User: The target is a kinase from Chroococcales, possibly just one domain of it, and the binder is a 78-residue minibinder. Where do they meet?

Target sequence: MSLICHILIGCPSSGKSTVAEEITKLYPNCRIVSTDKIREKLFGDEDIQEDWELIEAEVLSQIQNHLEAGKSIIYDATNAKRHWRMDFLQELQQYKNVQWIGWYLKTPLEICQQWNKNRKRQVPDTVIEELYNSLAEFPPIAAEGFAAVYEIPYRQGKLDITKISLKTIKA

Starting binder: SLFIKALAITVYAIFNLLMHAELSDKQIEIIIGVLEFLIEEVKDSKDEEIIQYKDLAKDYLKRAKEKLEEQKANNKQQ

Predicted starting complex, target first:
Amino acid sequence: MSLICHILIGCPSSGKSTVAEEITKLYPNCRIVSTDKIREKLFGDEDIQEDWELIEAEVLSQIQNHLEAGKSIIYDATNAKRHWRMDFLQELQQYKNVQWIGWYLKTPLEICQQWNKNRKRQVPDTVIEELYNSLAEFPPIAAEGFAAVYEIPYRQGKLDITKISLKTIKA
Amino acid sequence: SLFIKALAITVYAIFNLLMHAELSDKQIEIIIGVLEFLIEEVKDSKDEEIIQYKDLAKDYLKRAKEKLEEQKANNKQQ
């Protein structure tokens, strides 16, 4: 049985969690794997060693467990650099029954920075700009290893999530 | 098609070399030549899949040229 999995692509505070929740409403077999939630779960009283290595290992473990249980994945991370996206997809190539959809959130930079100011844990504006610029220069395209890449436009003060239900998945 | 498959394999191999391998100046120059050849061979294609691999090849050509420039500059420093 083929599984359709999803990667969210957007700078910090671009609305990725909102899109992830909408996808689960449309596809209840999906399970969200969130780097923010994993980071929150793994942090104790102190940081240890290389935080990303620990986060990545837990991300891959959760993905593997869900796929082996026949569950689809929604990967909730910035995925803002092309080589991050391509490395991730290549790492999971052994799952031949899995296809990946990329969701590119088109939230403008100034809106991401504005929304970031409302968060409990904020990201520096310069980091948001760096990741936004990486997406602008190297936007996600299907040839990176996705079955399809869809854009979620920002319109009238919010992400236009109505487009999620209008997409068809190629066979 | 066999050509699209070969194109994809080549572009992905070059991506992995540029991102994850230590390359000599000569090896980077060979990669640049391969990328320029591939881009020229498909320059007029209207196939959506080929166009996307061309876009990746152009990205990696830029990265390869930047990498070569940086590497040559470091070799001139003492």
């Amino acid at each position: 049985m083929s599984l359709i999995c999803h990667i969210l692509i957007g700078c910090p505070s671009s609305g990725k969690s909102t899109v992830a929740e909408e996808i689960t409403k449309l596809y209840p077999n999906c399970r969200i794997v969130s780097t923010d939630k994993i980071r929150e779960k793994l942090f104790g009283d102190e940081d240890i060693q290389e935080d990303w290595e620990l986060i990545e290992a837990e991300v891959l473990s959760q993905i593997q467990n869900h796929l082996e249980a026949g569950k689809s994945i929604i990967y909730d991370a910035t995925n803002a650099k092309r080589h991050w996206r391509m490395d991730f997809l290549q790492e999971l190539q052994q799952y031949k029954n899995v296809q990946w959809i990329g969701w590119y959130l088109k939230t403008p930079l100034e809106i991401c920075q504005q929304w970031n100011k409302n968060r409990k844990r904020q990201v520096p504006d310069t980091v948001i700009e760096e990741l936004y610029n990486s997406l602008a220069e190297f936007p996600p395209i299907a040839a990176e290893g996705f079955a399809a890449v869809y854009e979620i436009p920002y319109r009238q003060g919010k992400l236009d999530i109505t487009k999620i239900s209008l997409k068809t998945i190629k066979a | 098609s066999l050509f699209i498959k070969a194109l994809a394999i080549t572009v992905y191999a070059i991506f992995n070399l540029l991102m994850h391998a230590e390359l000599s100046d000569k090896q980077i120059e060979i990669i640049i030549g391969v990328l320029e050849f591939l881009i020229e061979e498909v320059k007029d294609s209207k196939d959506e899949e080929i166009i996307q691999y061309k876009d990746l090849a152009k990205d990696y050509l830029k990265r390869a040229k930047e990498k070569l420039e940086e590497q040559k500059a470091n070799n001139k420093q003492q």

Advisor: The site includes a helical stretch of the target bearing Arg82, His83, Met86, Asp87 and Gln90, and a helix-and-loop segment from Glu137 to Gly145. The binder faces it with its first and third helices. All the complexes here are computer models, and the binding outcomes are predictions drawn from them, not measurements.

User: What does Phe15Leu do in the binder's first helix?

Advisor: Predicted affinity is lower. Phe15 rests against the target's His83 and Met86, and with leucine the binder cannot be placed reliably. The smaller side chain may cover that surface less well than a ring. The starting binder remains the working design.

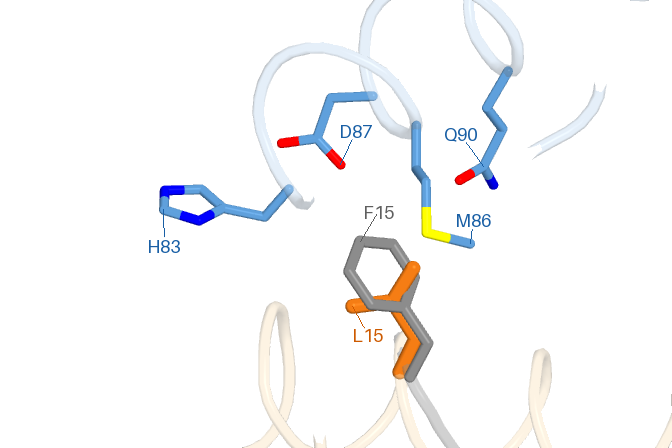
Phe15Leu near the target's His83, Met86, Asp87 and Gln90, with the old side chain gray, the new one orange and target residues blue. These views use one predicted model apiece and draw its polar contacts as dashes; the description keeps to bonds found in a majority of the models.

User: And Phe15Leu together with Leu56Tyr?

Advisor: That also gives a predicted loss. Leu56, in the third helix, normally sits against the target's Arg82, Ile141 and Ala143. This mutant's placement is uncertain, and since Phe15Leu already costs something alone, the tyrosine's effect is unclear.

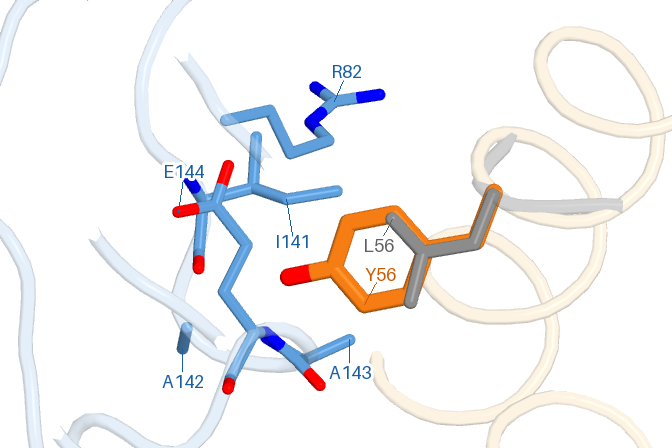
Leu56Tyr, overlaid on the earlier pose, near target Arg82 and Ile141 to Glu144.

User: What about Asp55Ser with Leu56Arg?

Advisor: Predicted affinity is lower, with no dependable binding arrangement. The binder's Asp55 has no lasting contact to lose. Arginine at 56 would bring positive charge into a largely nonpolar spot beside the target's Arg82, a plausible but unisolated cause.

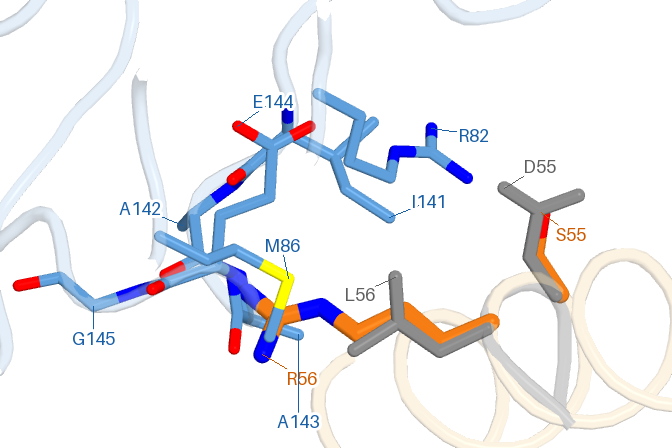
Asp55Ser and Leu56Arg, overlaid on the earlier pose, near target Arg82, Met86 and Ile141 to Gly145.

User: How does Phe15Tyr with Asn16Arg fare?

Advisor: It brings a predicted gain and becomes the working design. Tyr15 keeps the ring against the target's His83 and Met86 while adding hydrogen bonds to Asp87 and the nearby backbone. Arg16 leans on the target's Gln90, where asparagine made a hydrogen bond, and the binder's Tyr12 loses its bond to Gly145. The new hydroxyl may be what helps, though the changes come as a pair.

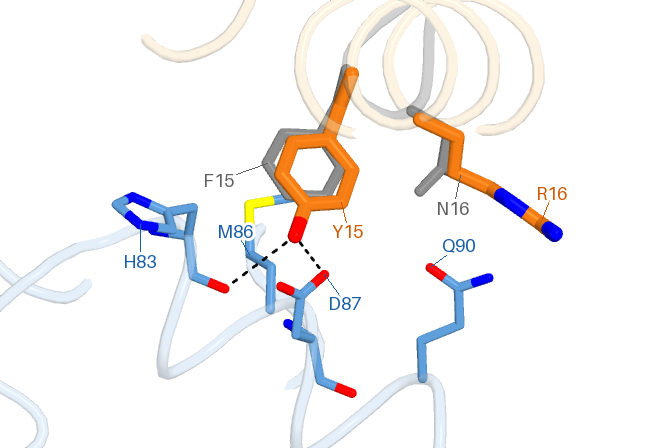
Phe15Tyr and Asn16Arg beside target His83, Met86, Asp87 and Gln90.

User: What happens with Asp55Ile?

Advisor: Predicted affinity is higher, so Ile55 joins the working design. Aspartate only grazes the target's Arg82 and Ile141, whereas isoleucine settles against Ile141, probably burying more nonpolar surface. Elsewhere, the binder's Tyr12 gains a hydrogen bond to the Glu144 backbone, and Tyr15 loses touch with His83.

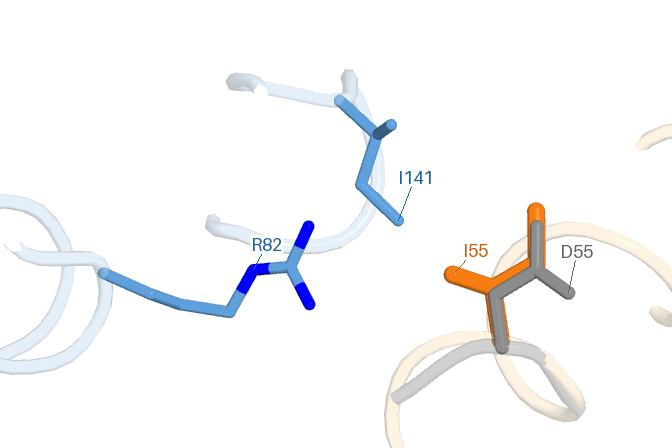
Asp55Ile beside target Arg82 and Ile141.

User: And Tyr12Phe with Gln77Asn?

Advisor: The result is a predicted loss. Tyr12 touches the target's Met86 and Gln90 and hydrogen-bonds to the backbone from Ala143 to Gly145. Phenylalanine, lacking the hydroxyl, keeps only Met86, and the binder's Leu56 slips off that same methionine. Position 77 stays clear of the target either way, so the lost bonds are a tempting explanation, but an unproven one.

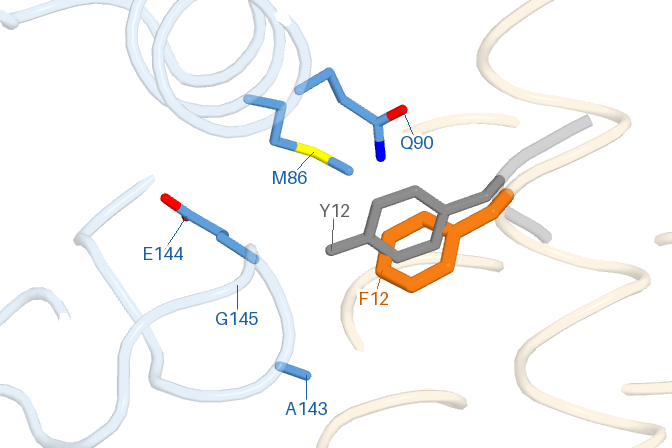
Tyr12Phe beside target Met86, Gln90 and Ala143 to Gly145.

User: What does Leu56Trp do alone?

Advisor: Predicted affinity is much lower. In the working design, Leu56 nestles among the target's Arg82, Met86, Ile141 and Ala143. With tryptophan the model finds no convincing fit, which suggests the space cannot take such a large ring.

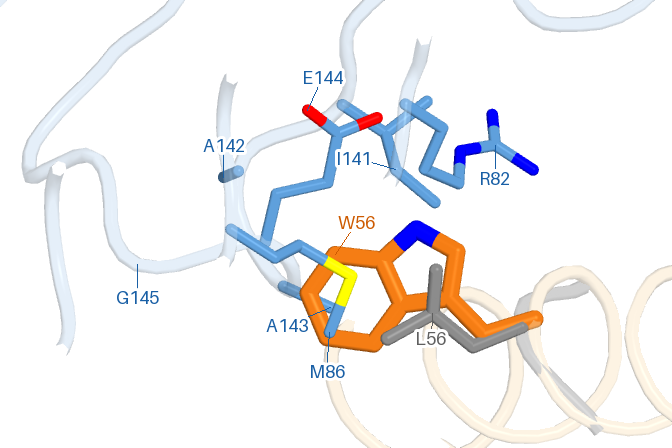
Leu56Trp, overlaid on the earlier pose, near target Arg82, Met86 and Ile141 to Gly145.

User: Suppose Tyr15His, Gln52Ile and Ile55Asp come together?

Advisor: They produce a large predicted loss, and the binder's position becomes uncertain. Histidine shortens the ring that reaches the target's Asp87, isoleucine cannot make Gln52's side-chain hydrogen bonds to the Ala142 and Ala143 backbone, and aspartate undoes the helpful change beside Ile141. Any of these could contribute.

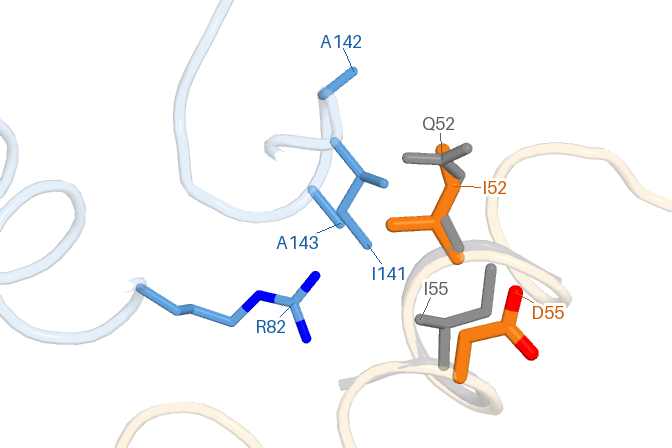
Gln52Ile and Ile55Asp, overlaid on the earlier pose, near target Arg82 and Ile141 to Ala143.

User: What about Lys62Tyr and Arg63Asn, further along the third helix?

Advisor: Predicted affinity is lower. Lys62 forms a salt bridge with the target's Glu137, while Arg63 just brushes Arg82, His83 and Phe138. Neither replacement holds a contact, and the binder's Tyr12 and Tyr15 shift theirs. Losing the charge pair is a likely factor.

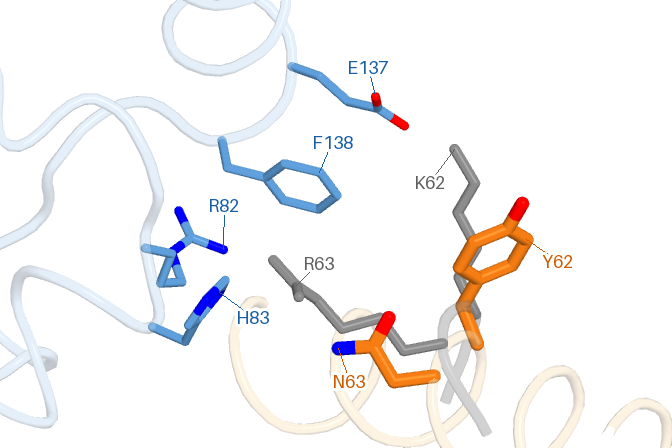
Lys62Tyr and Arg63Asn near target Arg82, His83, Glu137 and Phe138.

User: How about Tyr12Phe with Tyr60Leu?

Advisor: Predicted affinity is essentially unchanged, and the working design stays. Phe12 gives up the backbone hydrogen bonds but lies against the target's Met86 and Glu144. Leu60 loses tyrosine's contact with Met86, while the binder's Leu56 gains one with Glu144. The hydroxyl at 12 thus looks dispensable here, and the contacts do not clearly explain why the earlier Tyr12Phe mutant does worse.

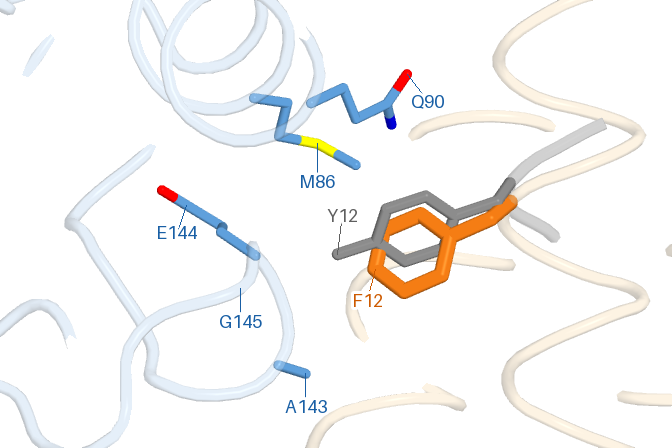
Tyr12Phe beside target Met86, Gln90 and Ala143 to Gly145.

User: And Tyr12Phe with His20Gln and Gln52Leu?

Advisor: There is a large predicted loss, with no trustworthy placement. Beyond the hydroxyl at 12, this mutant replaces His20, which hydrogen-bonds to the target's Asp87, and Gln52, which grips the Ala142 and Ala143 backbone. Since Phe12 can be tolerated, suspicion falls on the other changes or on the combination.

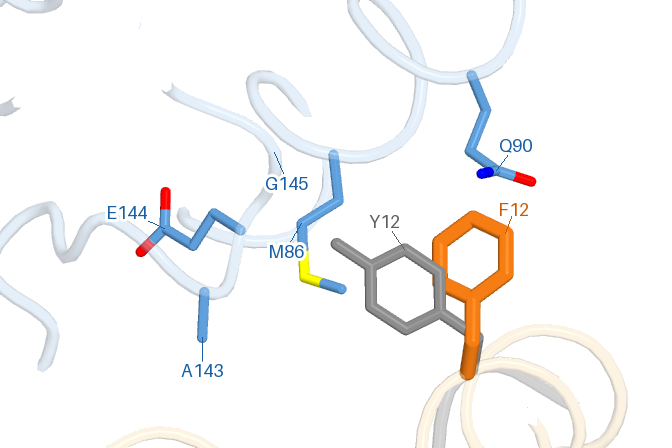
Tyr12Phe, overlaid on the earlier pose, near target Met86, Gln90 and Ala143 to Gly145.

User: What does Leu56Gln give?

Advisor: Much lower predicted affinity, and no settled pose. Glutamine is close to leucine in size, but its polar amide probably suits the target's Met86, Ile141 and Ala143 poorly. Chemistry seems to matter here as well as bulk.

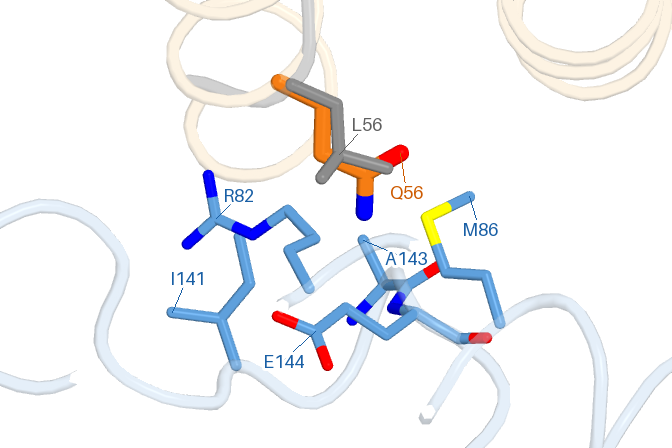
Leu56Gln, overlaid on the earlier pose, near target Arg82, Met86, Ile141, Ala143 and Glu144.

User: What about Tyr12Phe, Tyr15Phe and Leu56Met?

Advisor: The predicted loss is large, and the complex cannot be modelled with confidence. Both rings lose the hydroxyls that bond to the target, and a flexible, unbranched chain replaces the leucine beside its Ile141 and Ala143. This mutant alone cannot separate those effects.

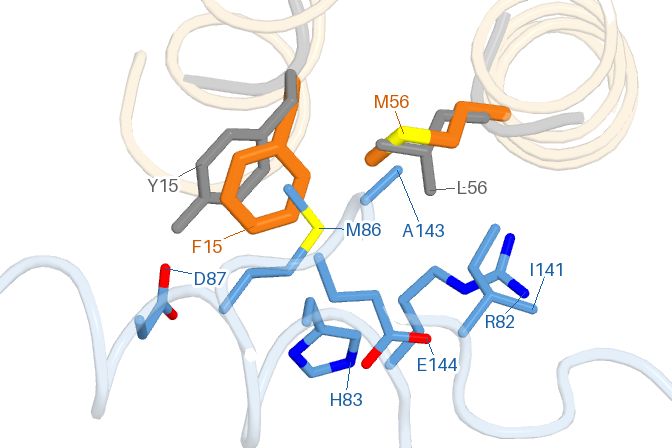
Leu56Met and Tyr15Phe near target Arg82, His83, Met86, Asp87, Ile141, Ala143 and Glu144.

User: And Leu56Val with Tyr60Arg?

Advisor: Predicted affinity is far lower. The shorter valine still touches the target's Met86 and Ala143 but no longer reaches Arg82 or Ile141. Arg60 loses the ring's contact with Met86, and the salt bridge from the binder's Lys62 to Glu137 disappears. The third helix appears less well seated.

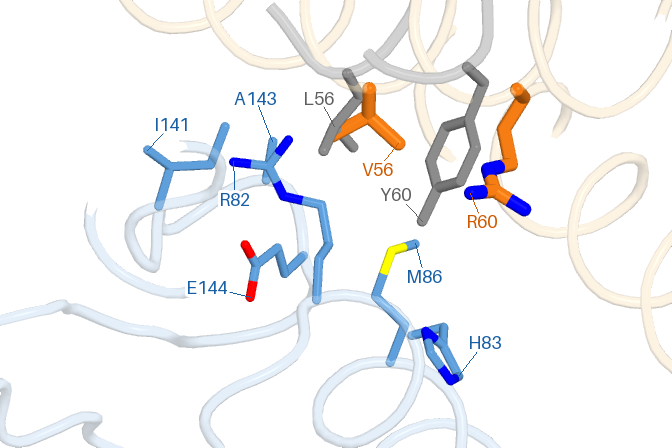
Leu56Val and Tyr60Arg near target Arg82, His83, Met86, Ile141, Ala143 and Glu144.

User: How do Tyr12Arg, His20Asn and Tyr53Met fare?

Advisor: Together they cause a large predicted loss. Arg12 keeps a hydrogen bond to the target's Ala143 backbone but leaves Met86 and Gln90. Asn20 loses histidine's bond to Asp87, while Met53 preserves the contact with Ala143. That points toward positions 12 and 20, without singling out either.

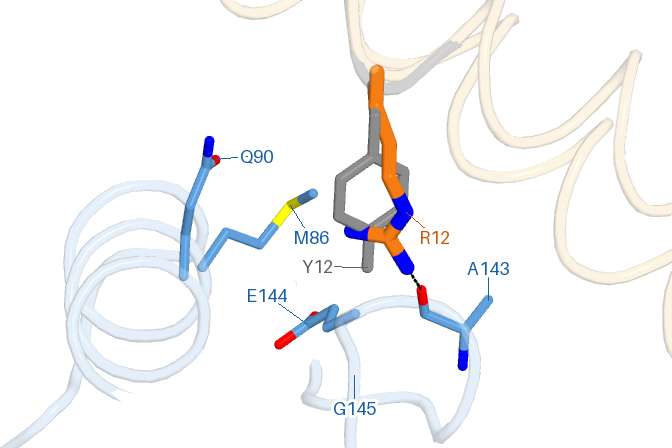
Tyr12Arg beside target Met86, Gln90 and Ala143 to Gly145.

User: What about Tyr12Phe, Tyr15Phe and Tyr60Phe?

Advisor: Predicted affinity is higher, and this becomes the working design. Despite the lost hydrogen bonds, all three rings stay against the target's Met86. Phe12 also meets Glu144, and Phe15 spreads over His83, Asp87 and Gln90, so nonpolar packing may compensate. The Leu56Met mutant shares the changes at 12 and 15, which suggests that its methionine is costly, although position 60 differs too.

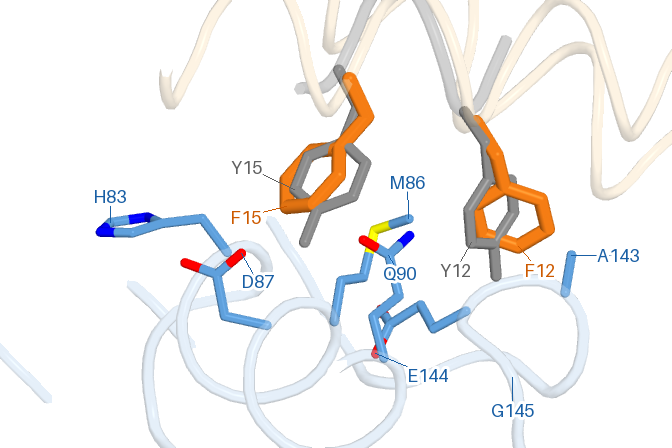
Tyr12Phe and Tyr15Phe near target His83, Met86, Asp87, Gln90 and Ala143 to Gly145.

User: And Phe15Tyr with Arg16Asn?

Advisor: The pair yields a predicted gain and is carried forward. Tyr15 hydrogen-bonds to the target's Asp87 and the His83 backbone while keeping its ring against His83, Met86 and Asp87. Asn16 restores a hydrogen bond to Gln90, which arginine hardly reaches. Phe15Tyr has now accompanied gains with either residue at 16, hinting that its hydroxyl is useful, though it is never changed alone.

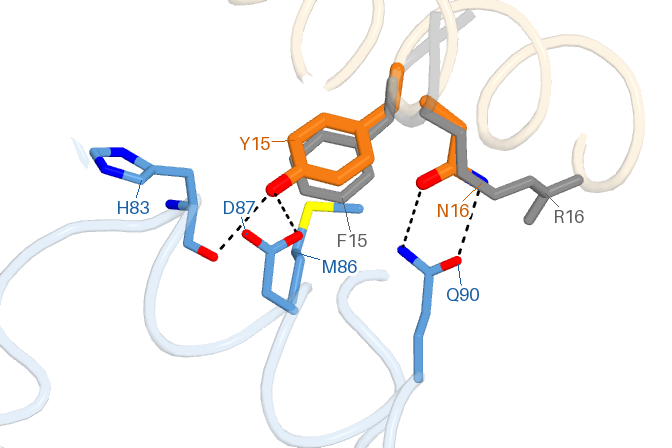
Phe15Tyr and Arg16Asn beside target His83, Met86, Asp87 and Gln90.

User: What happens with Phe12Leu, Gln52Met and Arg63Tyr?

Advisor: Predicted affinity is much lower. Leu12 only skims the target's Met86 and Ala143, where phenylalanine covers Met86, Gln90 and Glu144. Met52 touches Ile141 and Ala142 but lacks glutamine's backbone hydrogen bonds. Tyr63 makes no lasting contact, and the binder's Lys62 loses its salt bridge to Glu137. The blame may be shared.

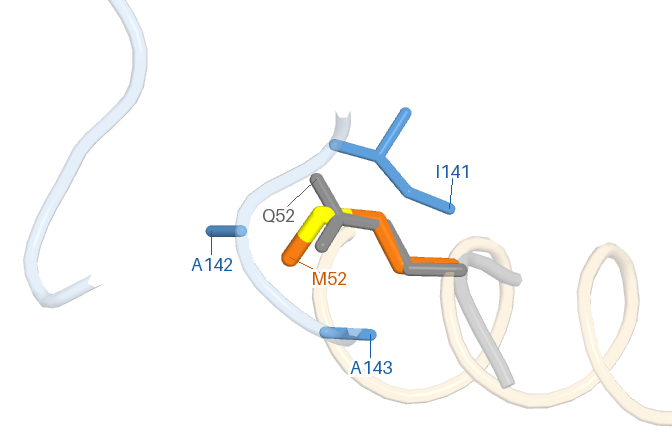
Gln52Met beside target Ile141, Ala142 and Ala143.

User: Which design is best overall?

Advisor: The working design, which differs from the start by Tyr12Phe, Phe15Tyr, Asp55Ile and Tyr60Phe. Its predicted affinity is much higher than the starting binder's, and its interface is modelled with confidence.

Final binder: SLFIKALAITVFAIYNLLMHAELSDKQIEIIIGVLEFLIEEVKDSKDEEIIQYKILAKDFLKRAKEKLEEQKANNKQQ

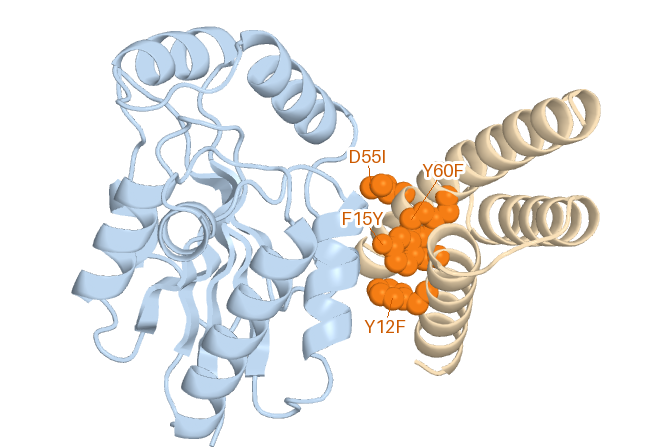
The whole final complex, with the target pale blue, the binder pale orange and side chains that differ from the start as orange spheres.

User: So what does this target want from a binder?

Advisor: The predictions favor aromatic rings around the target's Met86: phenylalanine at binder positions 12 and 60, and tyrosine at 15, where it can also bond to Asp87. They favor isoleucine at 55 against the target's Ile141, and leucine at 56, where every mutant with a replacement shows a predicted loss.

Polar contacts surround that core. The binder's Asn16 bonds to Gln90, His20 to Asp87, and Gln52 to the Ala142 and Ala143 backbone, while Asp59 pairs with Arg82 and Lys62 with Glu137. Met19 and Tyr53 add packing against the target's His83 and Ala143. The case for these is less direct, since none is changed alone, and Met19 and Asp59 are never changed.

The predictions argue most clearly against bulky or polar residues at 56 and leucine at 15. Judging from combined changes, they also discourage losing the ring at 12, putting nonpolar residues at 52, and giving up His20 or the Lys62 salt bridge.